The target is a DUF4406 domain-containing protein from Campylobacter: MRIYIATPYEAILRNGYTTLRVKSEATLGISRARALFSSSCELFSPVLEWGSRHKDMPRVEVMKLCFKALDSCDLLFIPTLLHTTDSKGIYDEWVRAKANGKMILFESAKVASLFESKLVCDEL

The starting binder is a nanobody, numbered sequentially along its chain: EVQLVESGGGLVQAGESLRLSCAASGSISSQSSWGWYRQPPGKQREGVAAIFPKGFTYYAESVKGRFAISKANAKNTVYLQMNSLRPEDTAVYYCKVYDNSNSYWGQGTQVTVSS

This is the structural model for those sequences.
């Protein structure tokens, strides 16, 4: 099973932190996924895999790469991390995963409810 | 080579229960993960439930509390107990196993829930 680990990037930077914090939160997200899933599951972190390689790319192009990788995964895992709830990137990944019938697991049911309430507001 | 055979589908009325089975031929690692997917009429396939080697289970929000996945290790078989069925649960249900770097799909079993 390939598992896409959605962790914040721009939301962390926008709130006055550095790329070091972005990386440490992504590493924590991987650690939490390892505690839940078997070692036979392939874990993918777009932040850890591509964060520095694509820093000069337009945001739109980075998101296209993320969506391609997400579409090839079986499950989207959304751990509760620093600024997960106000991350537009994670929200967009979640919307795409829902539209494509992916398995979606939030670490927190409260965070899942917040995302659902945000979707309802956007549709109005 | 691994082959998966789903069974237990059929026609039921809303509120009734069904139990799906998926049996694997051949050797499946104890470290394998198993999933149930469904394809509603005119829609794309969607994930329903999964079970992992350590016993952690996943459920789609639309089925949580109504469906239960379980595994019989000695039989290389996974089950999906479907309770309180609704017309929107109507779909072809597929089993999938993730074994090492390979994955295998079953042929599917039809579940139809009438109102």
């Amino acid at each position: 099973m390939r598992i896409y680990i959605a962790t914040p990037y721009e939301a962390i930077l926008r709130n006055g932190y550095t790329t070091l914090r972005v990386k440490s939160e992504a590493t924590l997200g991987i650690s939490r996924a390892r505690a839940l899933f078997s070692s036979s599951c392939e874990l993918f972190s777009p932040v850890l895999e591509w964060g520095s390689r694509h820093k000069d790319m337009p945001r739109v192009e980075v998101m296209k790469l993320c969506f391609k990788a997400l579409d090839s995964c079986d499950l989207l895992f959304i751990p509760t991390l620093l600024h997960t709830t106000d991350s537009k990137g994670i929200y967009d990944e979640w919307v795409r995963a829902k539209a494509n019938g992916k398995m979606i697991l939030f670490e927190s049911a409260k965070v899942a409810s917040l995302f659902e309430s945000k979707l309802v507001c956007d549709e109005l | 080579e691994v082959q998966l055979v789903e069974s237990g589908g059929g026609l039921v009325q809303a509120g009734e229960s069904l139990r799906l089975s998926c049996a694997a031929s051949g050797s499946i690692s104890s470290q394998s993960s198993w999933g149930w997917y469904r394809q509603p009429p005119g829609k794309q396939r969607e994930g329903v439930a999964a079970i992992f080697p350590k016993g952690f289970t996943y459920y789609a929000e639309s089925v949580k509390g109504r469906f239960a996945i379980s595994k019989a290790n000695a039989k290389n078989t996974v089950y999906l107990q479907m309770n309180s069925l609704r017309p929107e649960d109507t779909a072809v249900y597929y089993c999938k196993v993730y074994d090492n770097s390979n994955s295998y799909w079953g042929q599917g079993t039809q579940v139809t829930v009438s109102s």

The target's site combines strand residues L75 and M103 to L105, helical residues R34 to L36, A99 and N100, and loop residues including M1, F37, S38, D74 and G101. The binder's CDR2 lays F52, F56 and Y58 on the hydrophobic part, CDR3 meets target D74 through K96 and Y98, and the framework lies along target A99 to M103.

All structures and outcomes here come from computation, and none has been checked by experiment. Each round edits the template, the best design so far, which stays until a variant beats it.

True or false: the binder carrying S33R, P53L and F56V binds less tightly than the template. True, far less tightly by prediction, with no reliable pose. In the template, S33 grazes target S38 and C41, P53 rests on target S38, and F56 covers target L36, F37 and L105. Crowding or lost hydrophobic cover could each be responsible.

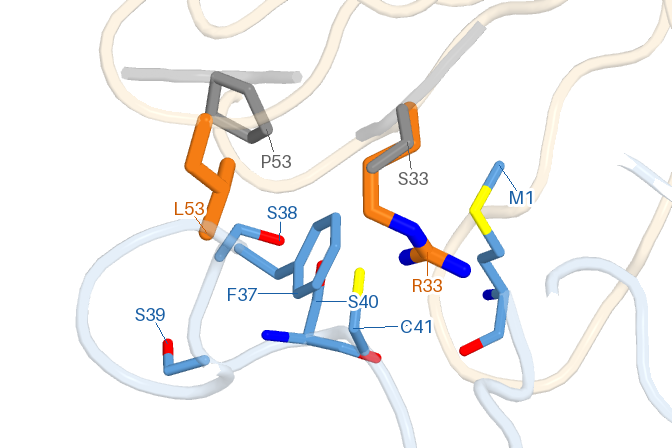
S33R and P53L overlaid on the template's pose near target M1, F37 and S38, with old side chains gray, new ones orange and target residues blue. These views use one predicted model apiece and draw its polar contacts as dashes; the text counts only contacts that most of the models share.

Imagine a version with S32A, Y58W and Y98W: how would its affinity compare? It is predicted to be higher, and this becomes the template. W58 keeps the packing on target M103 to L105 and the hydrogen bond to I104's backbone, though not the contact with L75. W98 still packs on target M1 and D74 and hydrogen-bonds to D74. Position 32 in CDR1 makes no lasting contact, and F52 leaves target C41. Broader rings may cover the surface better, but no edit is isolated.

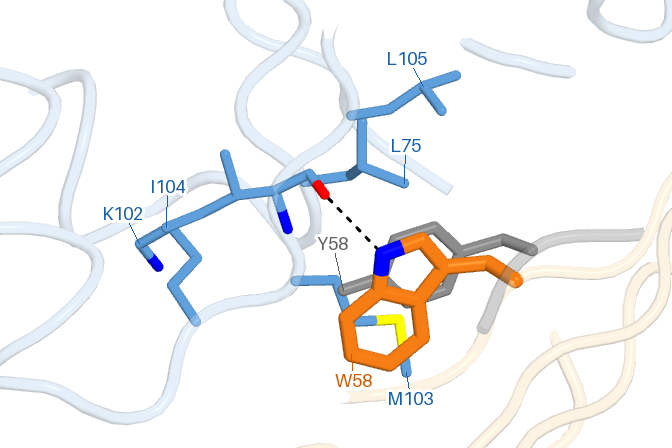
Y58W beside target L75, M103, I104 and L105.

Rank F52Y against the template: which binds more strongly? The template is predicted to win by far, and the variant cannot be placed reliably. F52 packs on target M1 and F37, greasy neighbours that may leave an added hydroxyl without room or a partner.

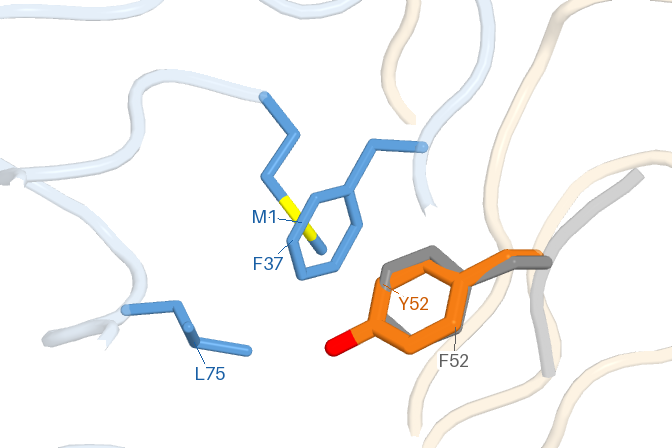
F52Y on the template's pose, with target M1, F37 and L75.

How does K54P, in CDR2, affect the favourability of binding? It drops sharply in the model, leaving no dependable pose. K54 hydrogen-bonds to the backbone of target R34. Proline cannot donate such a bond and may also distort the loop.

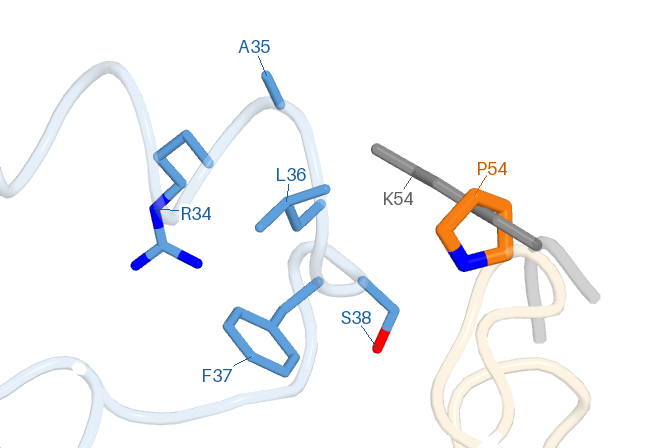
K54P on the template's pose, beside target R34 to S38.

True or false: S33G, A50P and F52L together weaken binding. True, and the predicted loss is large. G33 loses serine's light contact with target M1 and C41, P50 in CDR2 still meets target M103, and L52 keeps target F37 but loses M1. Binder W58 leaves target M103 and gains F106, while binder Q31 and E46 lose contacts and E61 reaches target E116. The nanobody seems to shift into a poorer fit.

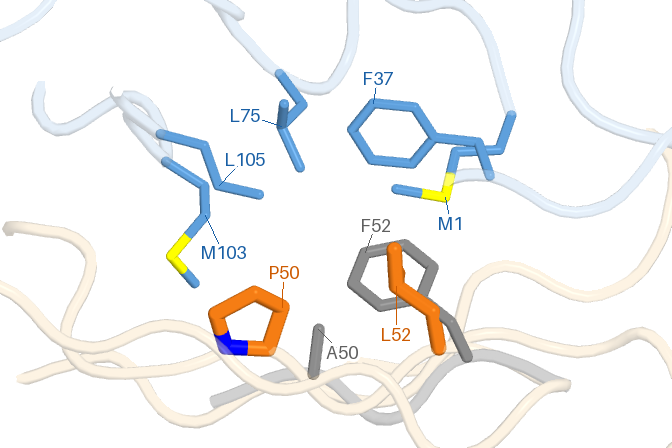
F52L and A50P with target M1, F37 and M103.

Suppose the only difference is W98S: what happens to affinity? The computed affinity is much lower, and the pose is uncertain. Tryptophan packs on target M1 and D74 while hydrogen-bonding to D74, and serine is probably too short to do both.

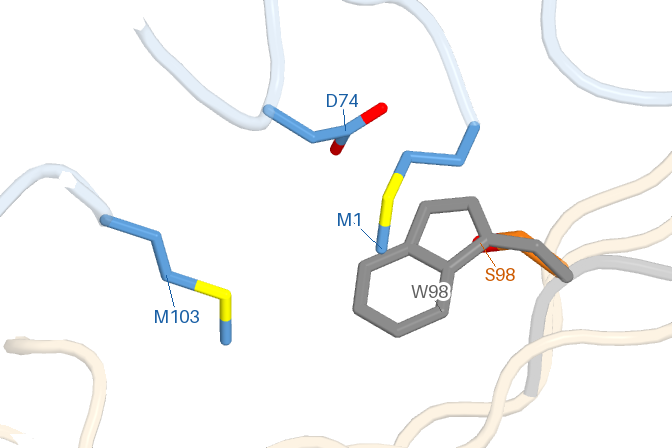
W98S on the template's pose, near target M1 and D74.

Which binds more strongly, the template or a variant with K54W, F56E and W98I? The template, by a wide predicted margin; the variant has no convincing pose. The edits alter the hydrogen-bond partner of target R34, put a charge where F56 meets target L105, and remove the ring that bonds to target D74. Any of these could hurt.

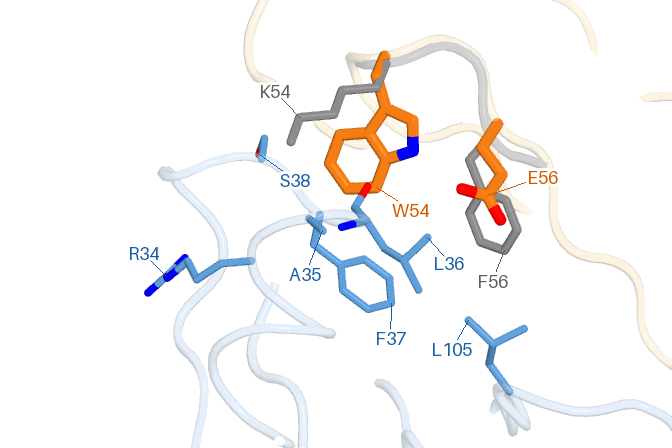
K54W and F56E on the template's pose, near target R34, F37 and L105.

What does F52M do to the favourability of binding? The prediction is about unchanged, so the template keeps F52. Methionine packs on target M1 and F37 just as phenylalanine does, suggesting that a nonpolar side chain with enough reach can replace the ring.

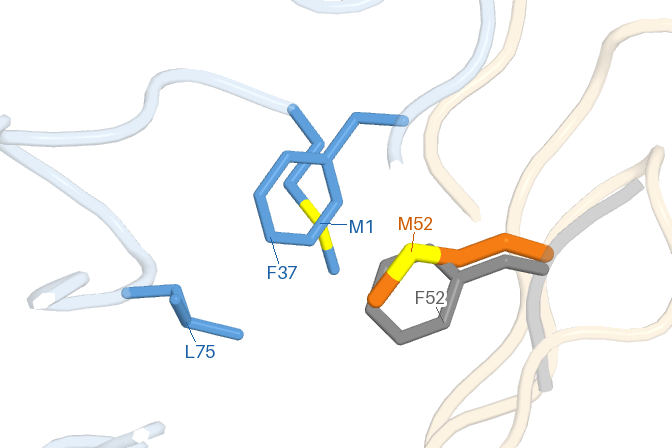
F52M with target M1, F37 and L75.

True or false: Q31L with K96A binds less tightly than the template. True, far less in the model, which finds no secure placement. Q31 in CDR1 hydrogen-bonds to target S40 through its backbone, which leucine could in principle also do. Alanine cannot replace K96's salt bridge to target D74, making that the likelier cost.

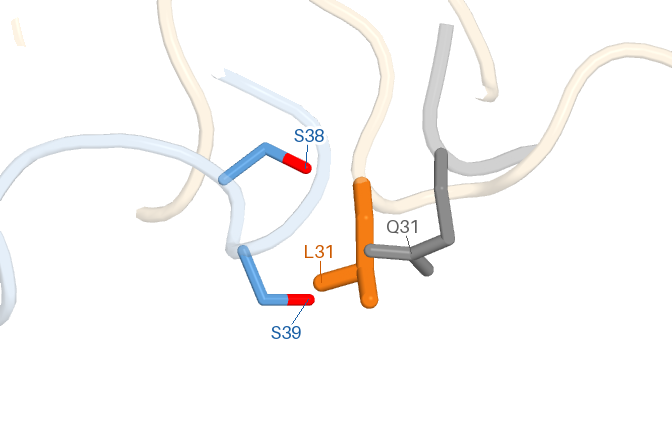
Q31L near target S38 and S39.

Picture Q31L, K54F and F56M together: how would affinity compare? It is expected to be much lower, with the pose unresolved. In the template these positions meet target S40, R34 and L105, respectively. Phenylalanine lacks lysine's hydrogen-bonding amine, but the effects cannot be separated.

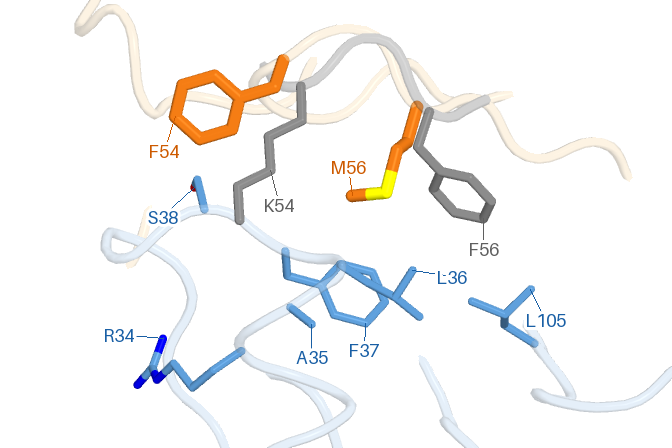
K54F and F56M on the template's pose, near target R34, F37 and L105.

Rank K54D against the template: which comes first? The template is computed to be far stronger, and the variant has no trustworthy pose. Short, acidic aspartate presumably cannot reproduce lysine's bond to the backbone of target R34.

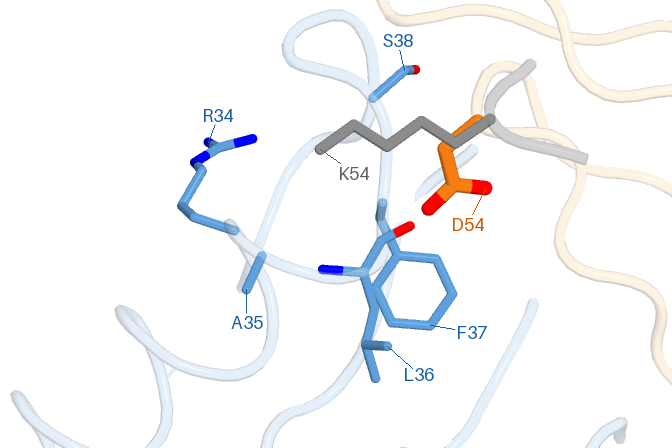
K54D on the template's pose, beside target R34 to S38.

How is binding affected by Q31T, F56Y and K96H? It becomes far less favourable by prediction, and no clear pose emerges. Besides changing the residue next to target S40, this adds a hydroxyl near target L105 and offers target D74 a shorter, mostly neutral partner. The salt bridge is a plausible casualty.

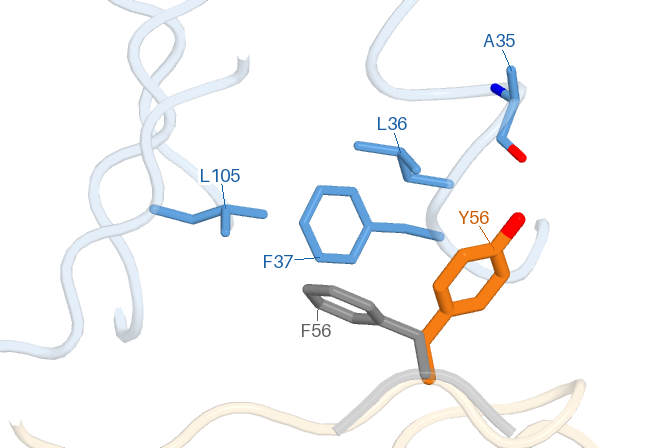
F56Y on the template's pose, with target L36, F37 and L105.

True or false: Q31T with W98S loosens binding. True, greatly in the model, and the placement is doubtful. W98S alone already does this, probably by uncovering target M1 and D74, so we learn little about threonine beside target S40.

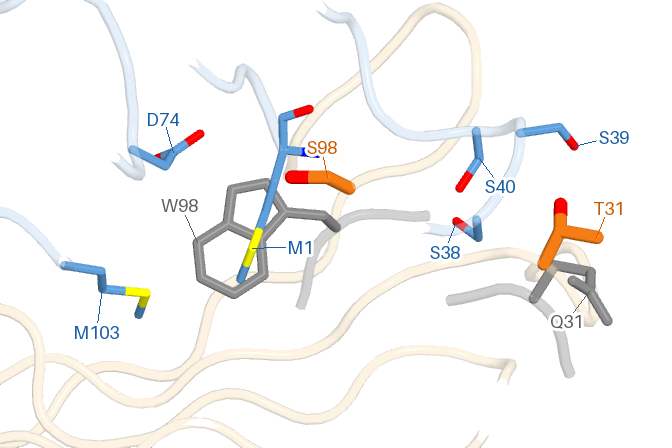
W98S and Q31T with target M1, S40 and D74.

Imagine P53L paired with W98V: where does affinity go? Far down by prediction, without a settled pose. Losing proline may loosen CDR2 at target S38, while valine has neither tryptophan's breadth over target M1 nor a donor for D74.

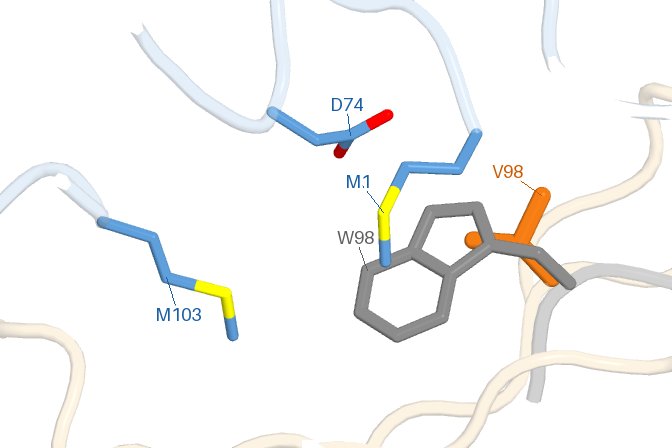
W98V near target M1, D74 and M103.

Which is stronger, the template or the binder with F52L and N100D? The template appears far stronger in the model, which cannot place the variant firmly. Leucine may cover target M1 and F37 less fully, and the binder's N100 in CDR3 only brushes target S40. Neither edit is tested alone.

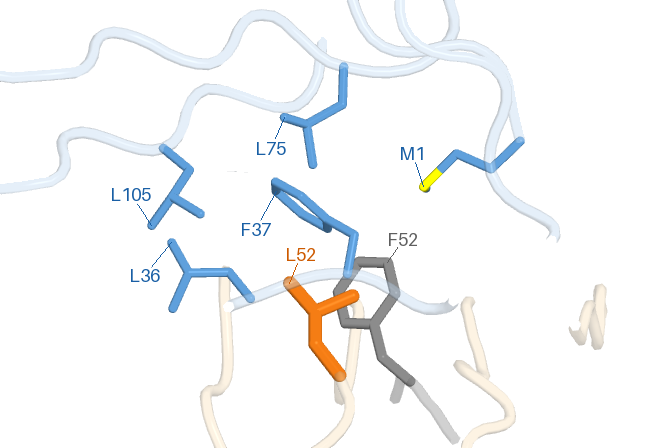
F52L with target M1, F37 and L75.

How do F56L and T57I change the favourability of binding? It rises by prediction, and both enter the template. Where F56 touches target L105, L56 meets target F37, and binder K54 now packs on F37 too. I57 in CDR2, like threonine, makes no lasting contact, and framework Q44 lets go of target A99 and N100. A closer fit around F37 may explain the gain, though the credit belongs to the pair.

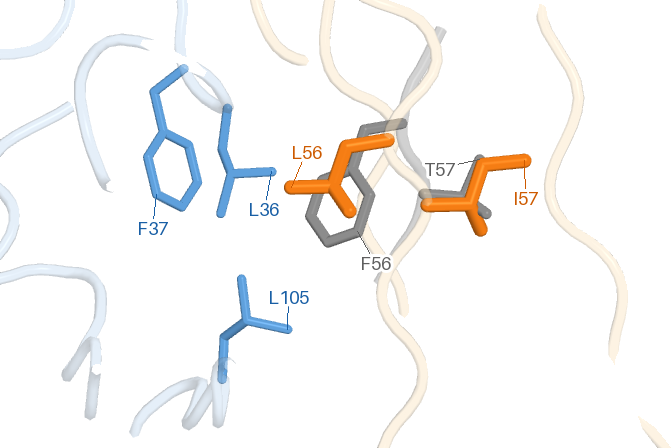
F56L and T57I near target L36, F37 and L105.

True or false: S33A with K54E binds less tightly than the template. False; predicted binding is roughly equal, and the template stays. A33 still grazes target M1. E54 trades lysine's packing on target F37 and bonds to the R34 and F37 backbone for packing and a backbone bond at S38. Glutamate's extra length over aspartate may permit this, although the template and position 33 also differ from the K54D round.

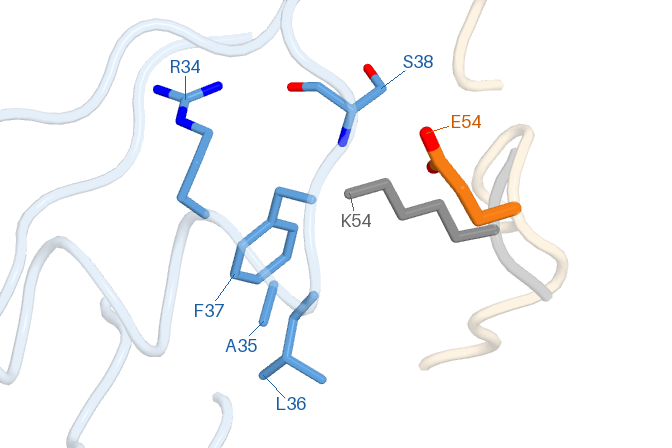
K54E beside target R34 to S38.

Consider a binder differing only by S33D: how would its affinity compare? It is computed to be higher, and D33 joins the template. Serine only brushes target M1 and C41, whereas aspartate packs on M1. Binder Q44 regains its hydrogen bond to target A99's backbone and its packing on N100, while P53 leaves target S38. Better seating may be the reason, since no salt bridge appears.

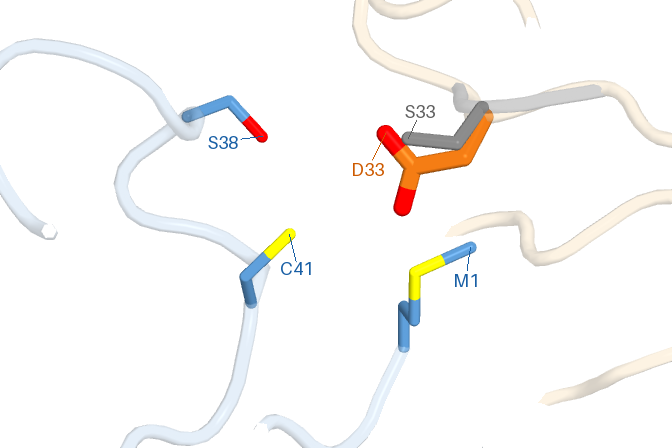
S33D with target M1, S38 and C41.

Rank F52Y, K54R and W58V against the template: which binds more strongly? The template leads by far in the prediction, and the variant lacks a credible pose. F52Y is already costly alone, arginine changes the group bonding to target R34 and F37, and valine offers little of tryptophan's cover over target M103 to L105.

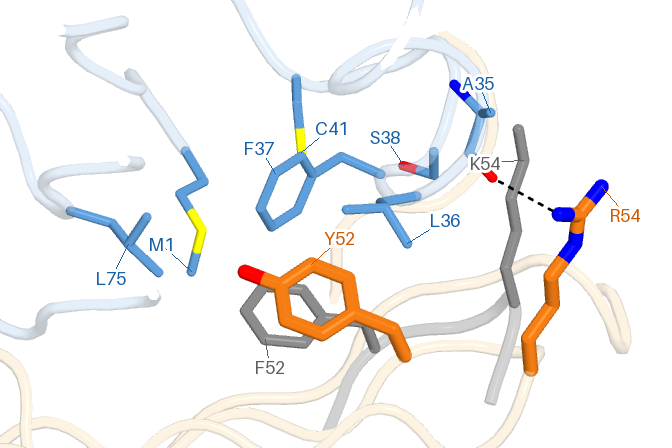
K54R and F52Y on the template's pose, near target M1, F37 and S38.

The best design carries S32A, S33D, F56L, T57I, Y58W and Y98W, and is predicted to bind far better than the start, with a confidently modelled interface: EVQLVESGGGLVQAGESLRLSCAASGSISSQADWGWYRQPPGKQREGVAAIFPKGLIWYAESVKGRFAISKANAKNTVYLQMNSLRPEDTAVYYCKVWDNSNSYWGQGTQVTVSS

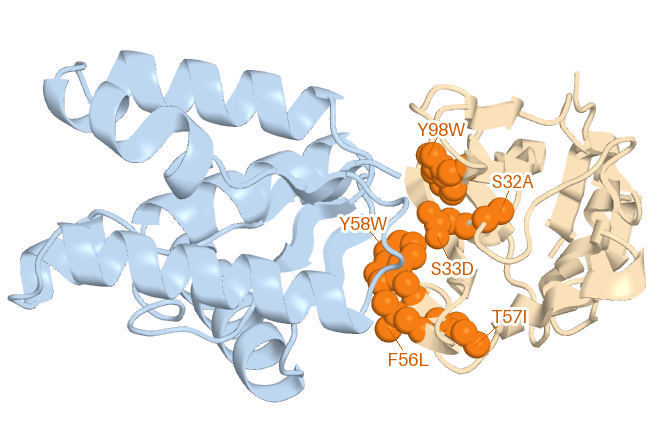
The final complex, with the target pale blue, the binder pale orange and changed side chains as orange spheres.

So what does this target want? The predictions favour nonpolar cover over its M1, F37 and L105: phenylalanine or methionine at binder position 52 and leucine at 56, the latter tested alongside I57. They favour tryptophans, introduced together, at binder 58 along the target's M103 to L105 strand and at 98 against target M1 and D74. Binder K96 supplies the salt bridge to D74, and D33 adds packing on M1. Binder 54 seems to need a long polar side chain that reaches the target backbone, with lysine retained and glutamate tolerated alongside A33. The unedited Y37, Q44, E46, G47 and A50 hold the stretch from target A99 to M103.

The predictions argue against tyrosine at binder 52, proline or aspartate at 54, and serine at 98. Replacing Q31, P53 or K96, putting leucine at 52 or shrinking W58 also fares poorly, but only in combinations, so those warnings are less certain.